# Shaping an antibody against an anti-sigma factor antagonist

Our target was the anti-sigma factor antagonist from Candidatus Venteria ishoeyi. Its binding site combined a largely nonpolar patch on neighbouring helices with the loops beside them.

Target sequence: MKFHYEQHGNIDLVALSGQLVMANASEIREALKPIIEAGQGKLILNLADVNFMDSSGLSVLISALKAIREKQGEVVLTQITGSVQALIELTQLHQVFKLFADDPAALAYFQNLP

We began with this antibody Fv: VH: EVQLVQSGAEVKKPGESLKISCKGSGYFLDDDFIHWVRQAPGQRLEWMGSILVLTNKPAYNQKFKDRFVFSLDTSVSTAYLQISSLKAEDTAVYYCARDLGDGDIYWGQGTTVTVSS VL: DIQMTQSPSSVSASVGDRVTITCSASQGIYSSLNWYQQKPGKAPKLLIYHASSLHSGVPSRFSGSGSGTDFTLTISSLQPEDFATYYCQYNNVVLGTFGGGTKLEIK

A model of the two together, with the target as the first chain:
Amino acid sequence: MKFHYEQHGNIDLVALSGQLVMANASEIREALKPIIEAGQGKLILNLADVNFMDSSGLSVLISALKAIREKQGEVVLTQITGSVQALIELTQLHQVFKLFADDPAALAYFQNLP
Amino acid sequence: EVQLVQSGAEVKKPGESLKISCKGSGYFLDDDFIHWVRQAPGQRLEWMGSILVLTNKPAYNQKFKDRFVFSLDTSVSTAYLQISSLKAEDTAVYYCARDLGDGDIYWGQGTTVTVSS
Amino acid sequence: DIQMTQSPSSVSASVGDRVTITCSASQGIYSSLNWYQQKPGKAPKLLIYHASSLHSGVPSRFSGSGSGTDFTLTISSLQPEDFATYYCQYNNVVLGTFGGGTKLEIK
């Protein structure tokens, strides 16, 4: 599992790659925590290269959502594909997370908020 | 402590309906999944589907998309399985299981359902 | 769909024996596999999660190994209370597929 972080102004962008599963969920959760604490409540999670996810992986996404909502912020997901997209849709998490086709669309969304 | 207590055994006739309850001893957490699993006599365990507490929306195994309805009432920490238009092949023990997302899975004691004419 | 194949379907062994049960997935599932013990008339009891992690309160004579497609449950010194049926399960949230079970009988 790889973790890549960039800042775009006051927007935090994190790209994950590989499998988001029980074996690495705690590590990713711990890496996201300081980013959310230090950020301005605008988080993009790019999942383009995440090809597998279990319940522990979903728990990471939900914990990020809860943490950012405590700051009155929002986390959005980009580039979900394959089995991960099917899982998000079947669990109805697409009604909880905003999904964007790519990072530029998510960046535009955050940049254009009132 | 995590405990799941299910409602008692049911004896039904084909065409009837039933609703099994599964009560947790504590609050359900947003990232919990409540699974439903059945076991017909002498058969393997069969996953029917699950419901994510956060969304309160079920996901069904394709085999169980018809006649089976999962629901939650988080105010009383209870999950429900409703089965309509019962058939003889619905005879089984039905389990609920709480998946905590950290590897821990806790099972209810099971509800025996017998469907016969 | 991912199929889980357990073998053997049954095993007969004596107290003190080392018992090995295997589970194979039709596709790679990384380490997303649980092992359960089920006694007649009882709910399954989680023994091993994430292929090799021992669940709280489970005796250390139980161990799990494997990843990818091939997984093993081992009981290092069989006890009388270990007489049960054992199931593997692919534990993906949407696809909770179980193996066919292995019935462990005491000689």

All structures and binding outcomes here were computational predictions, not experimental measurements. Numbering runs sequentially along each chain.

At the start, the heavy chain covered target L58, I62, T91 and L93, while the light chain met target M22, F52, L87 and L90. Each variant was built on, and compared with, the best design so far, which we'll call the reference.

## 1. Light-chain N92Y

Let's begin in CDR-L3, where light-chain N92 hydrogen-bonded to the backbone of target M53. With tyrosine there, the design was more likely to bind, by the model, and became the reference.

The tyrosine gave up that bond but lay against target F52 and L87. Nearby, light-chain V93 reached target D54, and light-chain V94 left target L87. Covering nonpolar surface with a ring probably outweighed the losses.

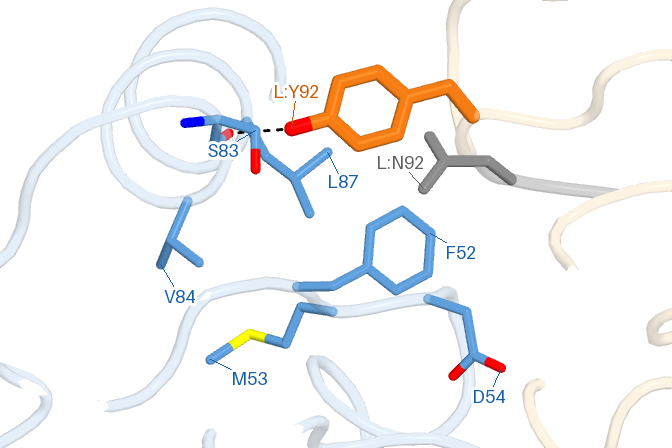
Light-chain N92Y is shown with the old side chain gray, the new one orange, and target residues including F52, M53 and L87 blue. Here and below, any dashes link polar atoms that lie close in one sampled model; the description keeps to bonds found in a majority of the models.

## 2. Heavy-chain D102N and light-chain Y30G

Heavy-chain D102, in CDR-H3, only grazed target M22 and S56, while light-chain Y30, in CDR-L1, rested on target Q19 and F52. The predicted effect was positive, and both substitutions were carried forward.

The asparagine stayed marginal, and the glycine made no lasting contact. Light-chain H50 gained a hydrogen bond to target Q19, and light-chain Y92 traded packing on target F52 for a bond to the target's L87 backbone. Removing either a charge or a bulky ring may have helped.

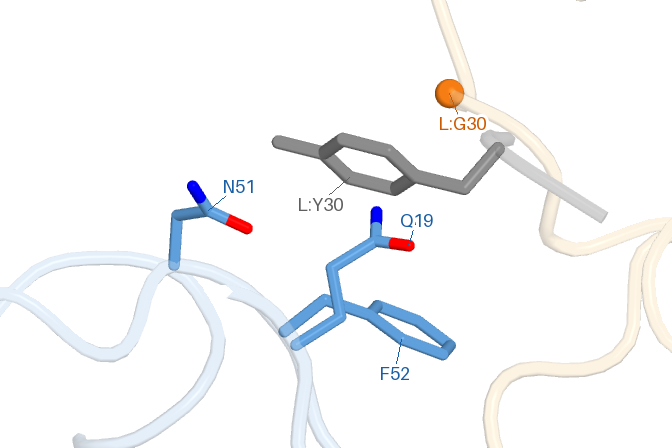
Light-chain Y30G appears beside target Q19, N51 and F52.

## 3. Heavy-chain L52F and light-chain S32Y

In CDR-H2, heavy-chain L52 sat against target I62 and L93; in CDR-L1, light-chain S32 touched target F52. The model judged this variant far less likely to bind, so the reference stood.

The phenylalanine met target L58, T91 and L93, and the tyrosine met target V21 and F52. Hydrogen bonds from heavy-chain D99 to target S55 and from light-chain H50 to target Q19 disappeared. Added bulk perhaps disturbed the fit, though this variant couldn't tell us which ring mattered.

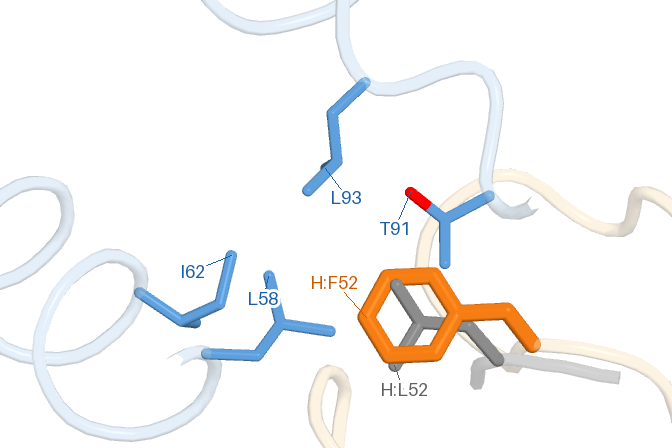
Heavy-chain L52F is drawn among target L58, I62, T91 and L93.

## 4. Heavy-chain F33Y and G103A

Heavy-chain F33, in CDR-H1, contacted target S55, L58 and T91, whereas heavy-chain G103, in CDR-H3, just brushed target M22 and S56. The predicted effect was strongly negative, and neither substitution was kept.

The model couldn't place this antibody reliably, leaving no contacts to interpret. A buried hydroxyl or a less flexible loop might have been responsible.

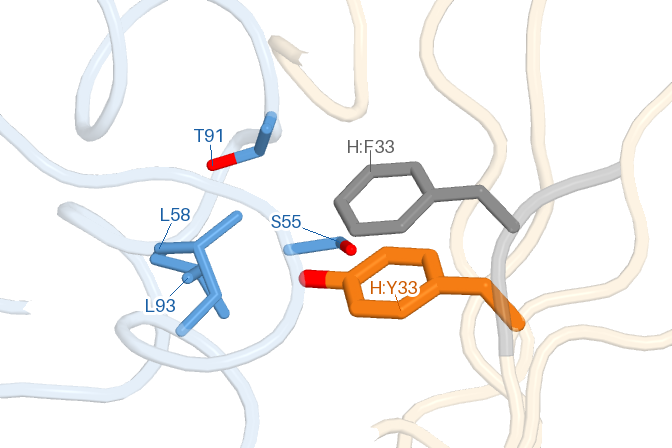
Heavy-chain F33Y is shown with target S55, L58, T91 and L93.

## 5. Heavy-chain D104E and light-chain S32Y

Heavy-chain D104, in CDR-H3, had no stable target contact, and light-chain S32 still touched target F52. This combination was more likely to bind, by the model, and became our reference.

The glutamate remained uninvolved, while the tyrosine packed against target F52 and D54 and hydrogen-bonded to the latter. Light-chain Y92 regained target F52 and bonded to the target's M53 backbone, although heavy-chain F33 lost target S55 and L58. Tyrosine plausibly suited an aromatic residue beside an acidic one, but its contribution wasn't isolated.

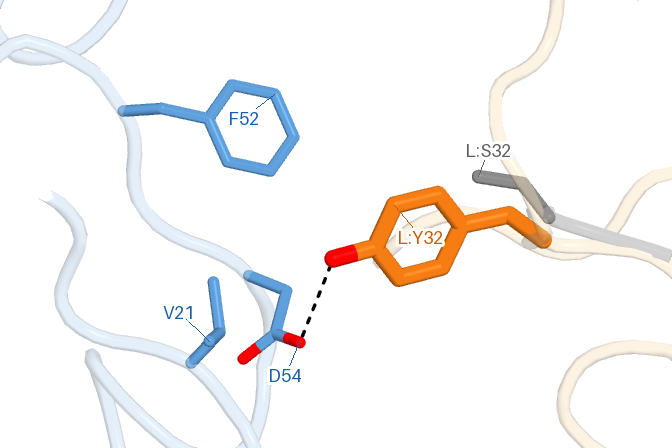
Light-chain S32Y appears near target V21, F52 and D54, with the old binder laid onto the new pose.

## 6. Heavy-chain G101T and light-chain Y32S

The backbone of heavy-chain G101, in CDR-H3, hydrogen-bonded to target S56, and light-chain Y32 held target F52 and D54. Replacing both had a negative predicted effect, and the reference stayed.

The threonine preserved the backbone bond and added contact with target S55 and S59, but the serine had no steady partner. Losing the tyrosine's interactions was a likely cost, though threonine may also have strained its loop.

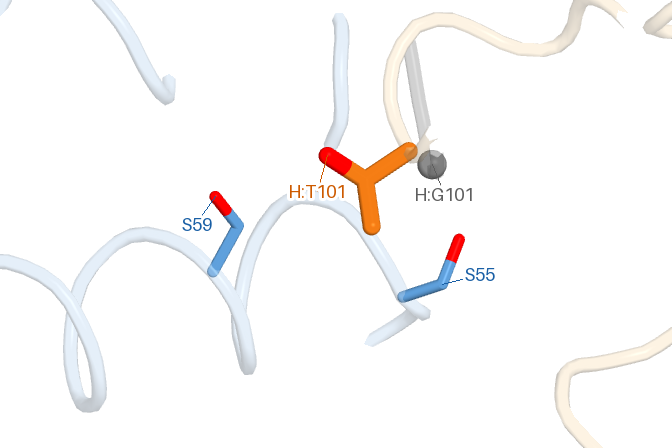
Heavy-chain G101T is drawn beside target S55 and S59.

## 7. Heavy-chain F33M

By now, heavy-chain F33 leaned on target T91. What did methionine do there? By the model, it left the design less likely to bind, and it was dropped.

Methionine scarcely reached target T91, and light-chain Y92 lost target L87. A flat, rigid, nonpolar ring presumably filled this space better than a flexible chain.

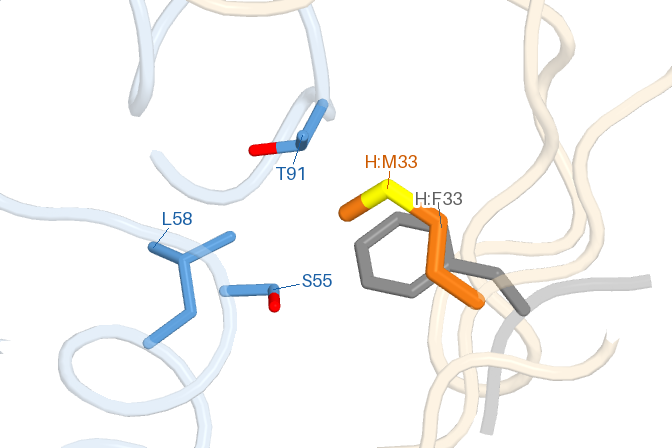
Heavy-chain F33M appears with target S55, L58 and T91.

## 8. Heavy-chain L52F

Here the leucine against target I62 and L93 became phenylalanine with no accompanying substitution. The predicted effect was sharply negative, so leucine remained.

The ring kept both partners and added target T91, but heavy-chain D31 lost target I62 and heavy-chain T55 lost target Q92. It seemed to displace its neighbours, and this substitution could also have accounted for variant 3.

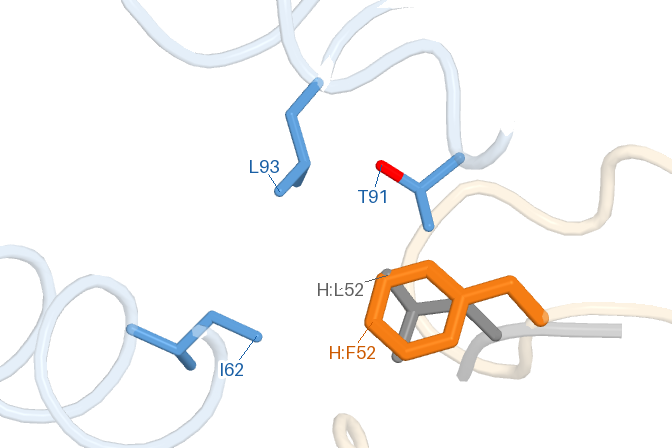
Heavy-chain L52F is shown against target I62, T91 and L93.

## 9. Heavy-chain L54R

Further along CDR-H2, heavy-chain L54 touched target I62 and V96. The arginine variant was much less likely to bind, by the model, and was set aside.

Arginine retained target I62, lost target V96 and brought its positive charge close to target R69. Repulsion probably compounded a poorer fit to this nonpolar patch.

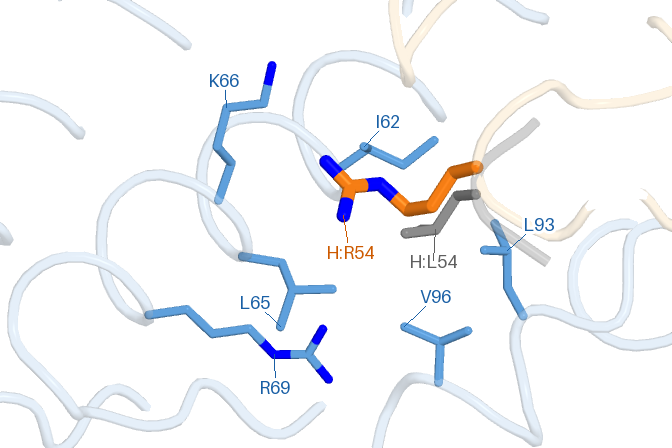
Heavy-chain L54R is drawn with target residues including I62, R69 and V96.

## 10. Heavy-chain F33V and light-chain Y92N

Heavy-chain F33 contacted target T91, while light-chain Y92 engaged target F52, M53, D54 and L87. Shrinking both had a large negative predicted effect, leaving the reference unchanged.

No dependable arrangement of the complex emerged, so contacts couldn't explain it. Variants 1 and 7 suggested that losing either ring could have contributed.

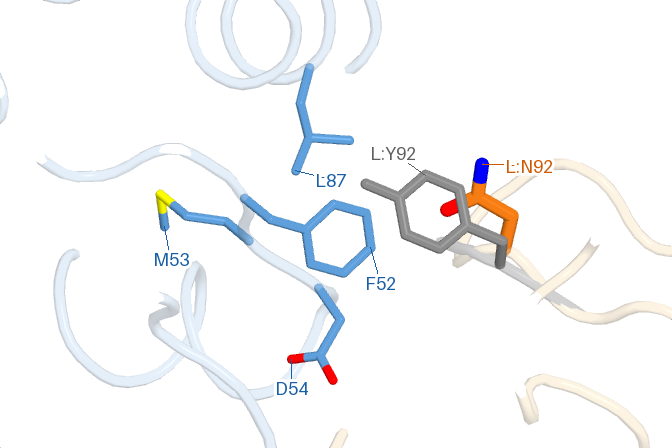
Light-chain Y92N appears beside target F52, M53, D54 and L87, with the variant laid onto the earlier design's pose.

## 11. Heavy-chain L54W

Next, tryptophan replaced the leucine lying on target I62 and V96. The model judged binding far less likely, and the reference held.

Tryptophan kept those contacts and extended to target L65 and K66. Across the interface, however, light-chain Y32 lost its hydrogen bond to target D54, as did light-chain Y92 to target M53. The large ring may have shifted the whole antibody, so notice that extra local contact guaranteed nothing.

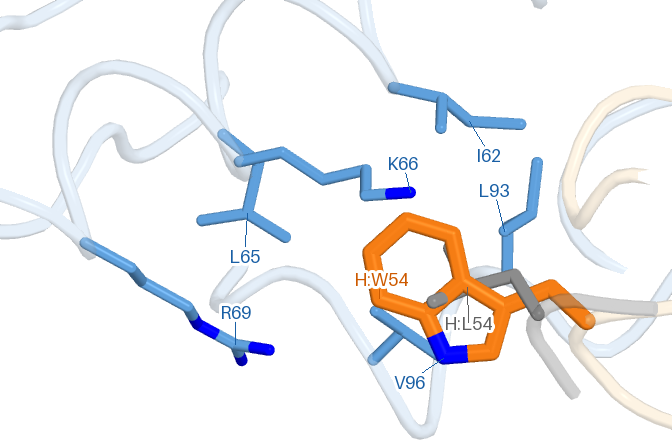
Heavy-chain L54W is shown among target residues including I62, L65, K66 and V96.

## 12. Heavy-chain L54V and light-chain Y92N

Heavy-chain L54 bridged target I62 and V96, and light-chain Y92 spanned target F52, M53, D54 and L87. Together the substitutions had a strongly negative predicted effect and were discarded.

Valine reached only target I62, asparagine merely skimmed target L87 and L90, and light-chain Y32 lost its bond to target D54. Both replacements were plausibly too short, though we couldn't divide the cost between them.

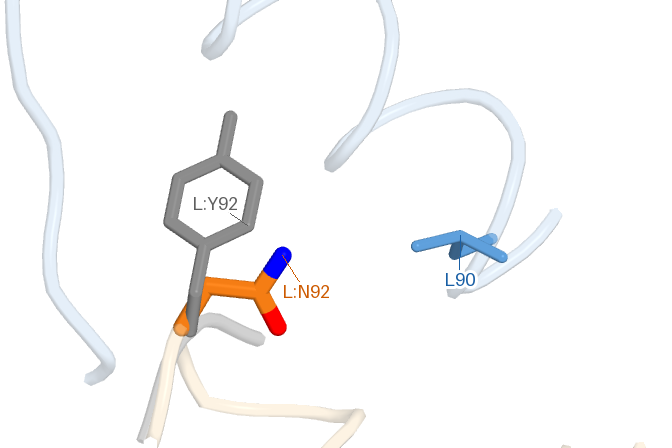
Light-chain Y92N is drawn near target L90, with the old binder laid onto the new pose.

## 13. Heavy-chain F33H and light-chain Y32L

Recall that heavy-chain F33 sat on target T91, and light-chain Y32 on target F52 and D54. This variant was much less likely to bind, by the model, and went no further.

Histidine hardly met target T91. Leucine preserved the tyrosine's packing partners but couldn't hydrogen-bond to target D54. The more polar ring, the missing hydroxyl, or both may have hurt.

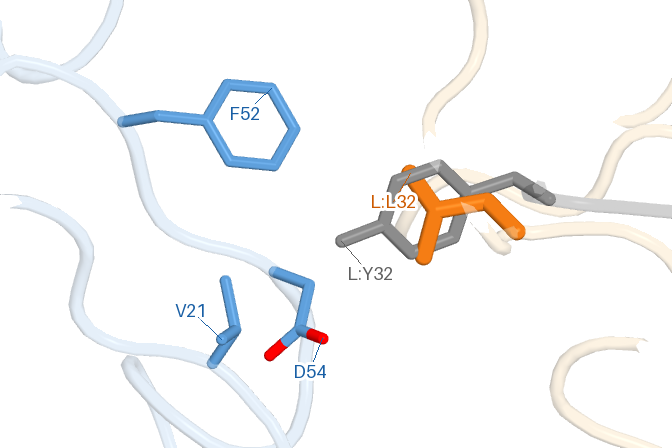
Light-chain Y32L appears with target V21, F52 and D54.

## 14. Heavy-chain A59V

Heavy-chain A59, in CDR-H2, made only glancing contact with target L90. With valine, the predicted effect was about neutral, and the reference kept alanine.

Valine did settle against target L90, but that contact was perhaps too peripheral to matter.

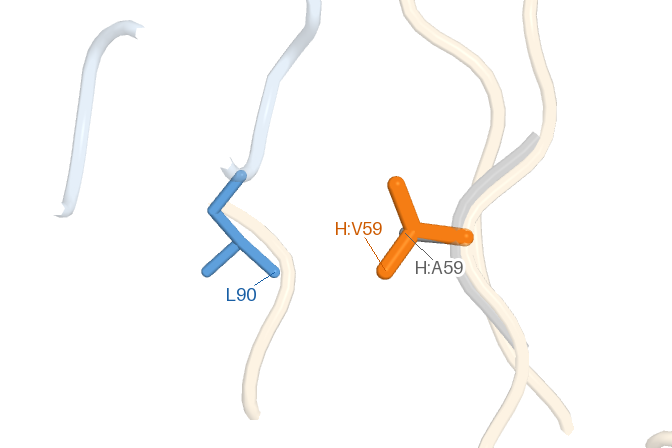
Heavy-chain A59V is shown beside target L90.

## 15. Heavy-chain D30S and D31V

In CDR-H1, heavy-chain D30 lay against target K66, while heavy-chain D31 touched target I62 and hydrogen-bonded to target S59. The predicted effect was negative, and both aspartates stayed.

Serine only brushed target I62 and K66; valine kept the packing but lost the hydrogen bond. That bond, or negative charge near the target's lysine, probably mattered.

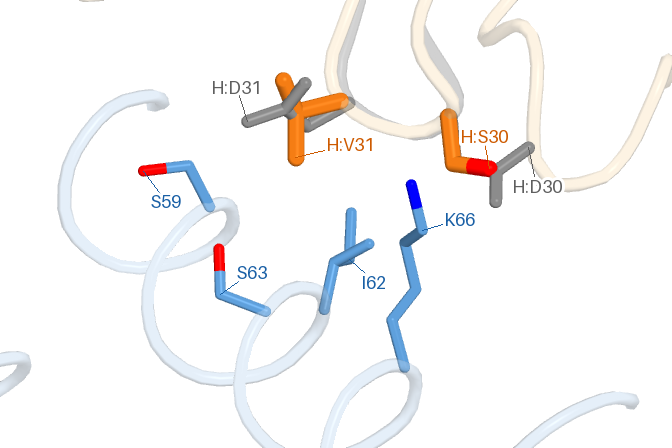
Heavy-chain D30S and D31V are drawn with target S59, I62, S63 and K66.

## What the predictions favored

The best design was variant 5, far more likely to bind than the start, by the model. It carried heavy-chain D102N and D104E with light-chain Y30G, S32Y and N92Y.

Final sequence: VH: EVQLVQSGAEVKKPGESLKISCKGSGYFLDDDFIHWVRQAPGQRLEWMGSILVLTNKPAYNQKFKDRFVFSLDTSVSTAYLQISSLKAEDTAVYYCARDLGNGEIYWGQGTTVTVSS VL: DIQMTQSPSSVSASVGDRVTITCSASQGIGSYLNWYQQKPGKAPKLLIYHASSLHSGVPSRFSGSGSGTDFTLTISSLQPEDFATYYCQYNYVVLGTFGGGTKLEIK

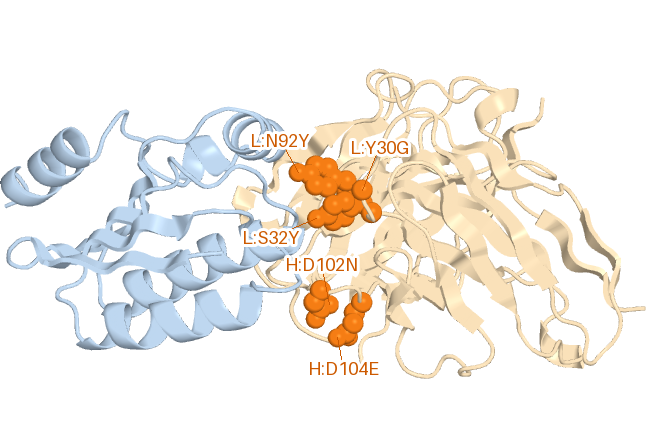
The final complex is shown with the target pale blue, the binder pale orange, and side chains differing from the start as orange spheres.

So what did this target want? Around target F52, M53, D54 and L87, the predictions favored tyrosines at light-chain 32 and 92, offering both packing and hydrogen bonds. The evidence was cleanest at 92, which was changed alone.

On the target's I62, L93 and V96 patch, they favored medium-sized nonpolar leucines at heavy-chain 52 and 54, with phenylalanine at heavy-chain 33 against target T91. Less certainly, they favored aspartates at heavy-chain 30 and 31 near target K66 and S59, while the heavy-chain G101 backbone held target S56.

The predictions argued against larger rings at heavy-chain 52 or 54, positive charge near target R69, replacing heavy-chain F33, and shrinking either of those light-chain tyrosines. Above all, they favored side chains that fitted their own patch while leaving the rest of the interface in place.